# Reading a minibinder interface on a copper-binding helical bundle

The target is a four-helix bundle copper-binding protein from Cytophagales, possibly one domain of the full protein. Every structure and outcome here is predicted, and none rests on binding measurements.

Target sequence: METMQHNQTHADTCFACVEACERCLTACLEMGASDSKGHNMTACMKLCRDCADFCMMCGRLDARGSAFSSQFMALCADVCDACAEECEKHAAHHAHCKACADACRACAEECRKMAGTD

Starting binder, 72 residues: MSREEELARRKEEADRSFDEFAERFRREGRPLTPEVFREFVRLFRRYFAVMREFGGPEGVREALRRVREFLS

This is the structural model for those sequences.
């Protein structure tokens, strides 16, 4: 009962991270590979894409109640931290990067909590 | 030994350790069980940390490419 509700809540956090990463990636693509001041956004774009993919799988495994979910969360947390670190370099200048970094940090923390219960 | 040489050596060693695990798993024909996946994740997180710390964003992307290959 409560396990299903907690799984749903964790999956919601994963999918919020997916959305933030996709919005950040899209915003970067619309600006081109460099922002208006010539800052290189390529690494941020590529990591947002990777992070979105991993968070999507994390949420799907959690929603399925998969036996692989706990260990994938540990992996996903590392990916989210790496993505957040890159996005934070651009957060002062780009609201979407700030939002992505915040969502990634939240997702990583949630993933570590859930992975540690197993 | 230069810093670059030390980094290359550590990355090569991490690459080798991960490759040996992946090849052993495939050679043995074992199904991907949660226990096997637990060991994979443990090894990968150590490798990922090395690649991230010494390769930055490019190291992270390379490590994630290797995960996709292993899981495919």
């Amino acid at each position: 009962m409560e396990t299903m509700q907690h799984n749903q809540t964790h999956a919601d956090t994963c999918f919020a991270c997916v959305e933030a990463c996709e919005r950040c990636l899209t915003a970067c693509l619309e600006m081109g590979a460099s922002d208006s001041k010539g800052h290189n956004m390529t690494a941020c774009m590529k990591l947002c894409r990777d992070c979105a993919d991993f968070c999507m799988m994390c949420g799907r495994l959690d929603a399925r109640g998969s036996a692989f979910s706990s260990q994938f969360m540990a992996l996903c947390a590392d990916v989210c931290d790496a993505c957040a670190e890159e996005c934070e370099k651009h957060a002062a200048h780009h609201a979407h990067c700030k939002a992505c970094a915040d969502a990634c940090r939240a997702c990583a923390e949630e993933c570590r909590k859930m992975a540690g219960t197993d | 030994m230069s810093r670059e040489e030390e980094l290359a050596r550590r990355k090569e060693e991490a690459d080798r350790s991960f490759d040996e695990f992946a090849e052993r798993f495939r050679r043995e024909g074992r199904p991907l069980t949660p226990e096997v996946f637990r060991e994979f994740v443990r090894l990968f997180r150590r490798y990922f940390a090395v690649m991230r710390e010494f390769g930055g964003p490019e190291g992270v992307r390379e490590a994630l490419r290797r995960v996709r290959e292993f899981l495919s």

The binder docks through helices 2 and 3. Loop residue L32 and helix 2 residues P34, F37, R38 and V41 cover the target's A67–F72 stretch. Farther along, F44 meets target L75, F48 lies over target D78, V79 and A82, and R45 and R52 form salt bridges with target D78 and E85.

On helix 3, P57, V60, L64 and V67 pack along a strip including target A43, L47 and F54. Binder R61 lies against target K46, while R68 pairs with target D50 and D53.

Mutations always refer to the binder. Each variant is built on the best design so far, called the parent.

## 1. P34E/R61L/V67L

In terms of predicted binding, P34E/R61L/V67L makes the binder superior to the parent. On helix 3, R61 holds a positive charge beside target K46, whereas leucine packs against target A43, K46 and L47. Trading repulsion for nonpolar contact is a plausible cause, though it is not tested alone.

L67 still meets target F54, and E34 keeps target A67 but loses F68. Elsewhere, binder R45 gains target L75, and R68 loses its bridge to target D53. All three mutations carry forward.

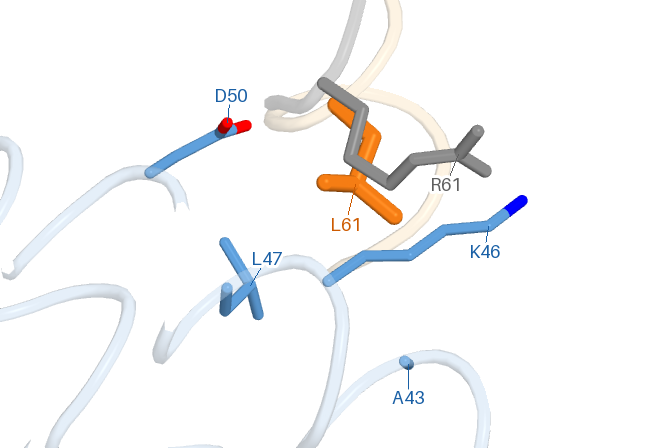
R61L beside target A43, K46, L47 and D50, with the old side chain gray, the new one orange and target residues blue. Here and below, any dashes link polar atoms that lie close in one sampled model; only those that persist from model to model count as bonds in the text.

## 2. D15A/R38K/P57A/S72Q

For D15A/R38K/P57A/S72Q, predicted affinity improves. K38 packs on target Q71 as arginine does. P57 rests on target A43 and E86, which alanine only grazes, along with L47. Positions 15 and 72 have no lasting target contact before or after.

The contacts do not explain the gain, although alanine's preference for helices may contribute. This variant becomes the parent.

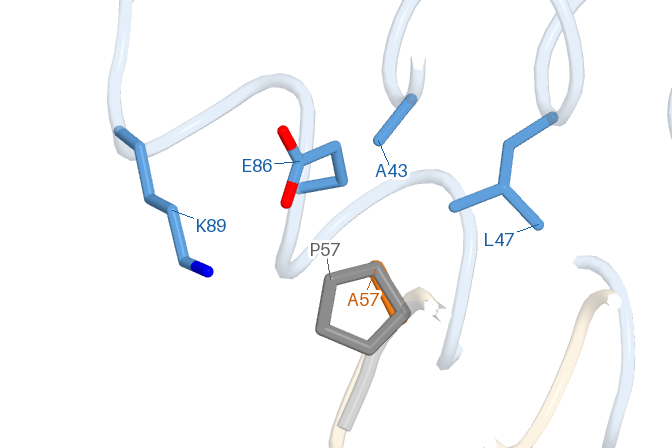
P57A near target A43, L47, E86 and K89.

## 3. L32F/R45Y/F48H

Versus the parent, L32F/R45Y/F48H is predicted to be a far weaker binder, and its docking is uncertain. Tyrosine cannot reproduce R45's salt bridge to target D78, and histidine is more polar than the F48 ring covering target V79 and A82. Either could matter, as could the extra bulk beside target F68. The parent stays.

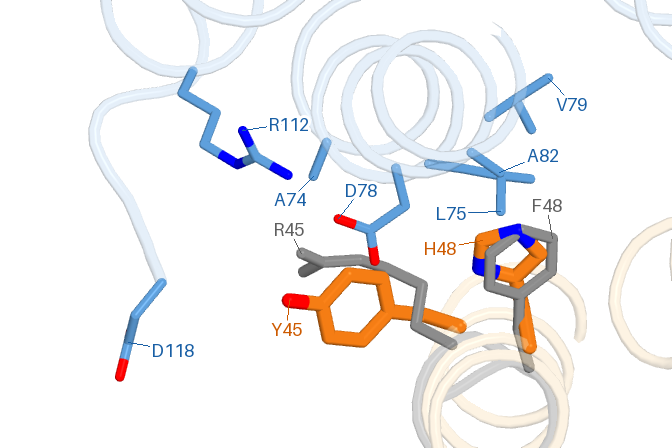
R45Y and F48H with target residues including L75, D78, V79 and A82.

## 4. L32M/E34R/K38M/L67G

L32M/E34R/K38M/L67G comes out far worse than the parent in predicted binding. R34 gains a hydrogen bond to the backbone of target A67, and M38 still packs on target Q71. However, M32 only brushes target F68, and G67 loses leucine's light touch on target F54. Looser packing and a helix-destabilizing glycine may outweigh the new bond.

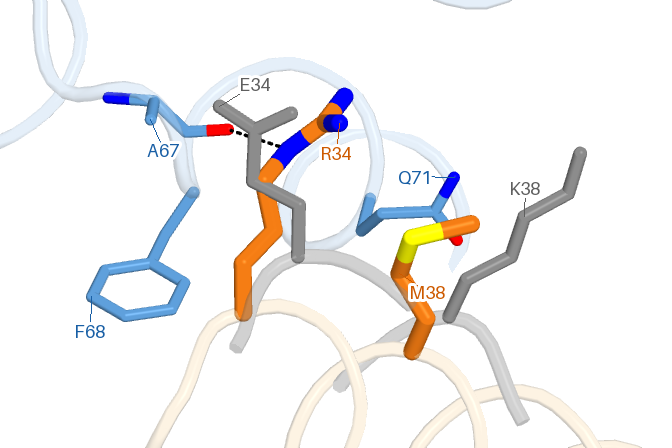
E34R and K38M beside target A67, F68 and Q71.

## 5. L32S/R45Y/A57N/L67F

For binding the target, L32S/R45Y/A57N/L67F is expected to leave the design far inferior to the parent. No reliable complex emerges. Serine offers little to replace L32's packing on target F68, and R45Y again removes the charge facing target D78. Positions 57 and 67 touch the target only lightly in the parent, but their larger replacements could also interfere.

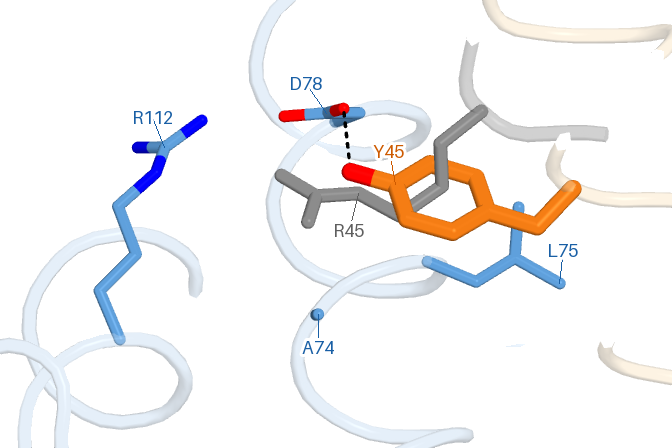
R45Y near target A74, L75, D78 and R112.

## 6. K38R/R52A/L61R

With K38R/R52A/L61R, predicted affinity is severely compromised, and the binder has no dependable placement. R38 and R61 restore starting residues, the latter returning a positive charge to the position facing target K46. R52A removes the side chain that packs on target D81 and A82 and pairs with E85. Both charge changes plausibly hurt, despite relieving R52's proximity to target R105.

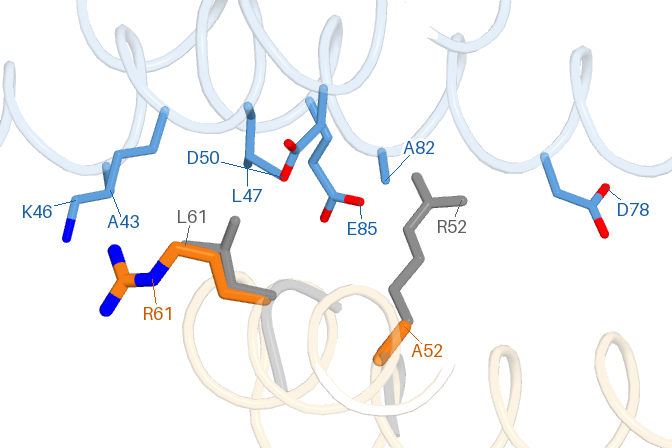
L61R and R52A with target residues including K46, L47, A82 and E85.

## 7. L32P/F37V/R45K

Against the parent, L32P/F37V/R45K is predicted to bind far more weakly. K45 keeps the bridge to target D78 and hydrogen-bonds to the backbone of target A74. P32 still meets target F68, but V37 loses the contact phenylalanine makes with target F72.

Elsewhere, binder R52 loses target D81, and L64 exchanges target F54 for V79. Keeping the salt bridge is evidently not enough, perhaps because the surrounding packing shifts.

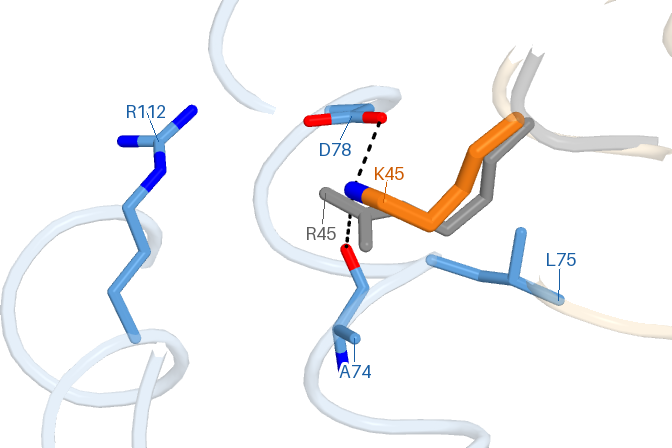
R45K beside target A74, L75, D78 and R112.

## 8. F44I/E58D/L61I

The modelled binding of F44I/E58D/L61I is worse than the parent's. The mutated positions keep their partners: I44 meets target L75, D58 grazes target A43, and I61 packs on target A43, K46 and L47. Yet binder F48 leaves target D78 and A82 and picks up L75. The β-branched isoleucines may disturb the fit of their neighbors.

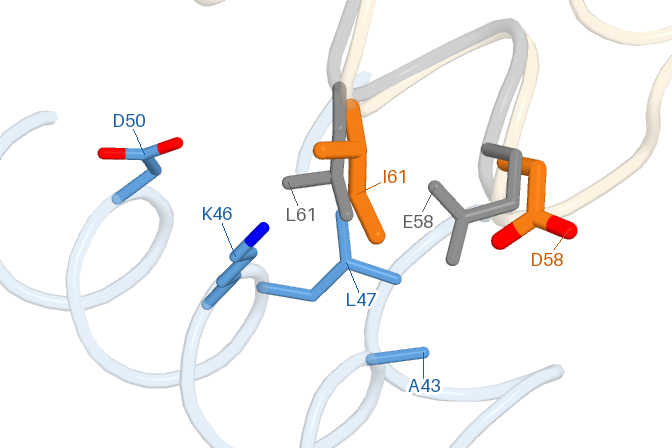
L61I and E58D near target A43, K46, L47 and D50.

## 9. E34Y/K38S/R45K/L64Y

As a binder, E34Y/K38S/R45K/L64Y is predicted to be far inferior to the parent, with no trustworthy docking. L64 fits against target D50 and F54, where tyrosine may be too large. Serine shortens the side chain facing target Q71, and Y34 adds bulk near target A67. Lysine at 45 can reach target D78, as variant 7 shows, but may still carry a cost.

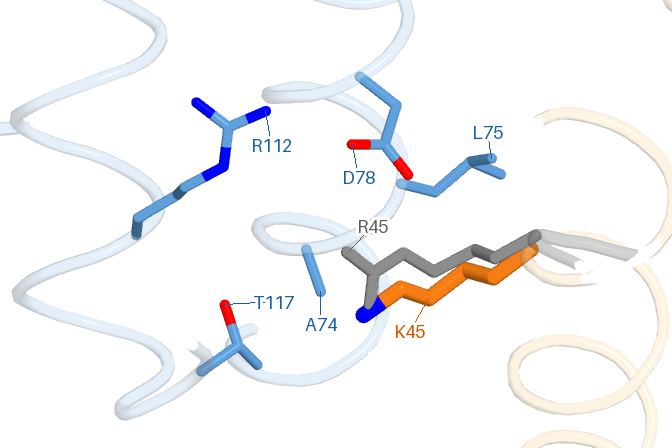
R45K with target residues including A74, L75 and D78.

## 10. A15S/E34L/K38E/F54Y

A15S/E34L/K38E/F54Y leaves predicted affinity essentially unaltered. Position 34 moves from target A67 to F68, and E38 packs on target Q71 despite the charge reversal. Binder positions 15 and 54 remain without steady target contact. This suggests that 34 and 38 tolerate quite different chemistry. The parent is retained.

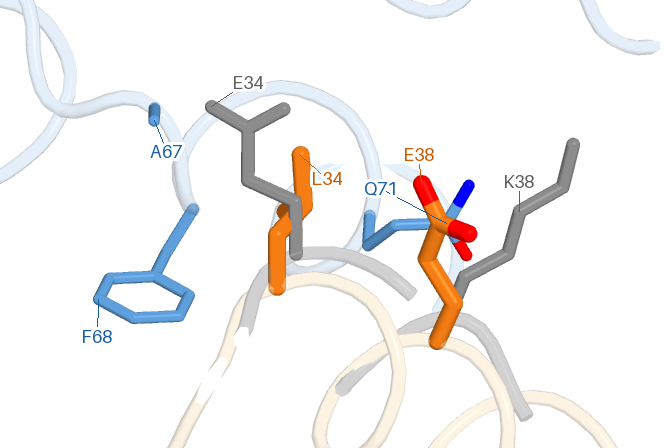
E34L and K38E beside target A67, F68 and Q71.

## 11. L32Q/F48W/A57N/L64M

Compared with the parent, L32Q/F48W/A57N/L64M is expected to be a much weaker binder, and its position on the target is unresolved. Tryptophan may overfill F48's site on target D78, V79 and A82. Glutamine brings polarity to the contact with target F68, while methionine changes the shape facing target D50 and F54. The mutations cannot be judged separately.

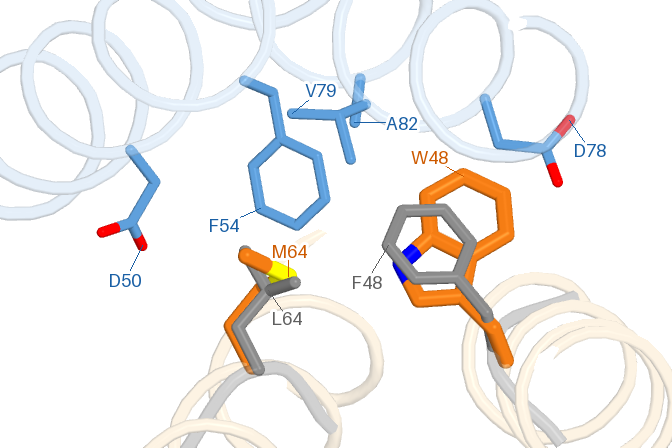
F48W and L64M with target D50, F54, D78, V79 and A82.

## 12. L32R/A57S/R68K

L32R/A57S/R68K falls below the parent in predicted binding. S57 gains a hydrogen bond to target E86, and K68 preserves the bridge to target D50. However, R32 loses hold of target F68, and binder F37 loses target F72. As in variant 4, a new hydrogen bond seems not to repay lost nonpolar packing.

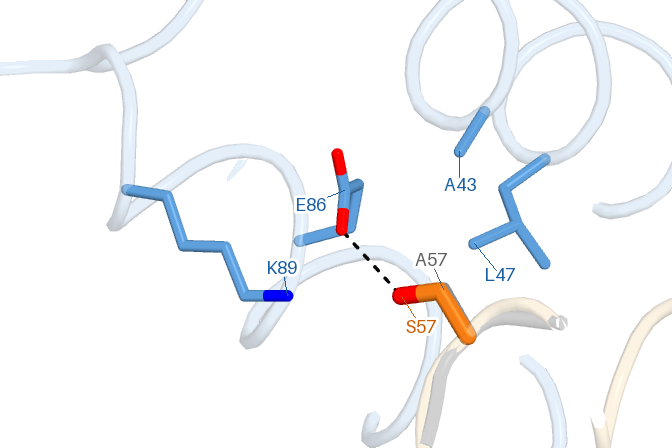
A57S near target A43, L47, E86 and K89.

## 13. E4Q/K11A/G55A

In terms of modelled binding, E4Q/K11A/G55A makes the binder superior to the parent. Positions 4 and 11 lie on helix 1 and position 55 on helix 2, and none steadily touches the target before or after. Contacts therefore offer no explanation, though alanine in place of glycine may stabilize helix 2. All three mutations enter the parent.

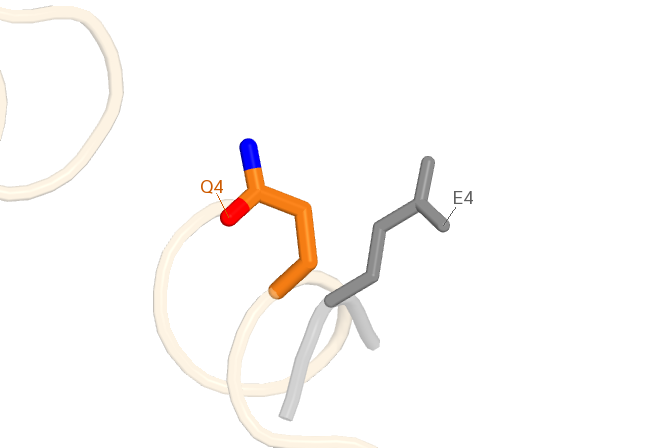
E4Q on the binder, with no target residue close enough to be drawn.

## 14. L32I/E34K/F48I

For L32I/E34K/F48I, predicted affinity is compromised. I32 only skims target F68. I48 brushes target D78 and V79 and no longer reaches A82, while position 34 stays marginal near target A67 and F68. Both isoleucines are hydrophobic, so the likely problem is shape and reach.

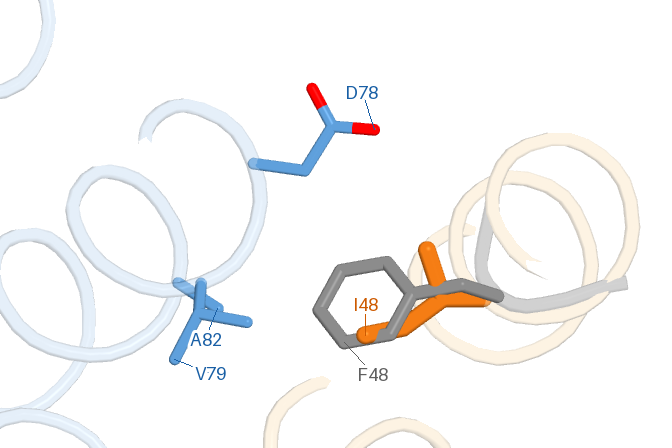
F48I beside target D78, V79 and A82.

## 15. L32M/E34F/F37Y/F48R

Versus the parent, L32M/E34F/F37Y/F48R is predicted to bind far more weakly, without a credible docking. F48R places a charge at a site lined partly by target V79 and A82, even if D78 offers a partner. F37Y adds a hydroxyl to the ring packed against target F68, Q71 and F72. Either may disrupt packing, as may the changes at nearby 32 and 34.

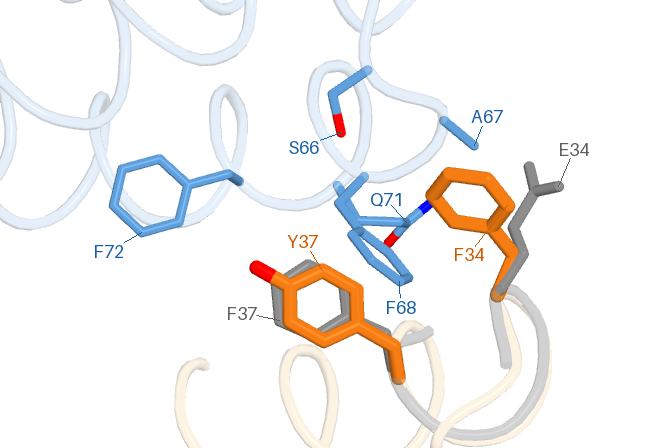
F37Y and E34F, overlaid on the parent's pose, near target A67, F68, Q71 and F72.

## 16. R45Y/V60M/L64R

R45Y/V60M/L64R is far worse than the parent in computed binding, and no convincing complex forms. The charge paired with target D78 is gone again. V60 fits against target L47 and A82, where methionine may crowd. R64 could in principle pair with target D50, but it replaces the leucine packed on target F54.

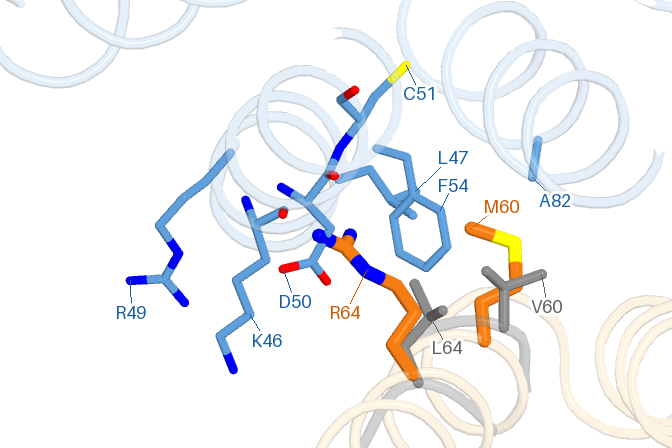
L64R and V60M, overlaid on the parent's pose, with target residues including L47, D50, F54 and A82.

## 17. E34W/F37Y/F44L/L61F

For target binding, E34W/F37Y/F44L/L61F is expected to make the design far inferior to the parent. Its docking is uncertain. Leucine shrinks the side chain on target L75, phenylalanine enlarges the one against target A43, K46 and L47, and W34 and Y37 add bulk near target F68. A mismatch of shapes is plausible.

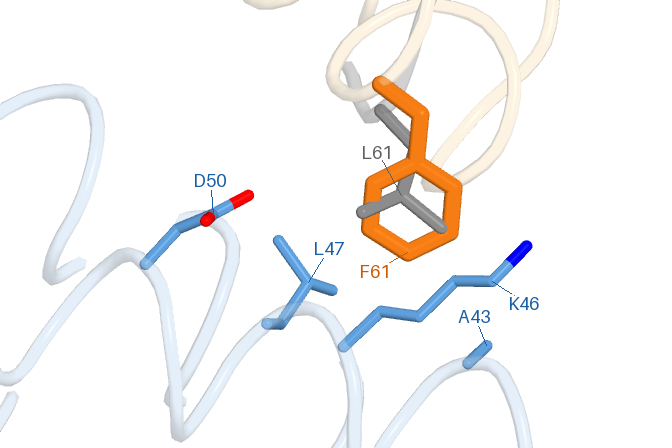
L61F beside target A43, K46, L47 and D50.

## The final design

Variant 13 is the best overall, combining the mutations of variants 1, 2 and 13. Its interface is confidently modelled, and its predicted binding is far better than the starting design's.

Final sequence: MSRQEELARRAEEAARSFDEFAERFRREGRPLTEEVFKEFVRLFRRYFAVMREFAGAEGVLEALRRLREFLQ

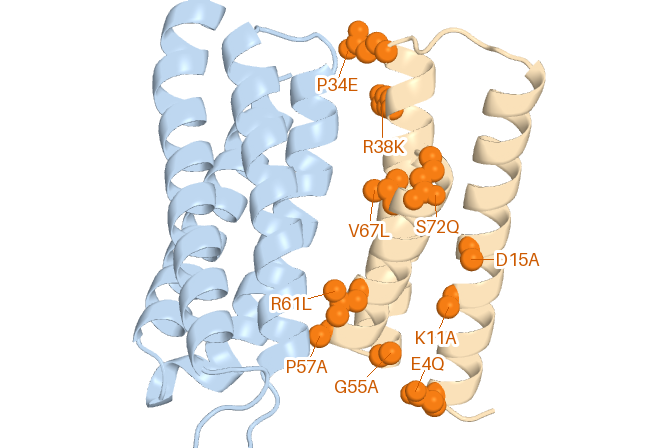
The final complex, with the target pale blue, the binder pale orange and side chains that differ from the start as orange spheres.

## What this target wants

Since mutations always come in groups, these preferences are inferences. The predictions favor closely fitted nonpolar side chains along the binder's loop and helix 2: L32 on target F68, F37 against target F68, Q71 and F72, V41 on target Q71, F44 on target L75, and F48 over target D78, V79 and A82. On helix 3, they favor V60 against target L47 and A82, L61 against target A43, K46 and L47, and L64 against target D50 and F54.

They also favor positive charges facing the target's acids: R45 with D78, R52 with E85 and R68 with D50. Binder positions 34 and 38 appear more forgiving, and helix-friendly changes away from the interface may help.

The predictions argue against a positive charge beside target K46, tyrosine at binder position 45, and trading nonpolar packing for a hydrogen bond. Every variant that replaces binder L32, F37, F44, F48 or L64 is predicted to bind more weakly, even when the replacement is also hydrophobic.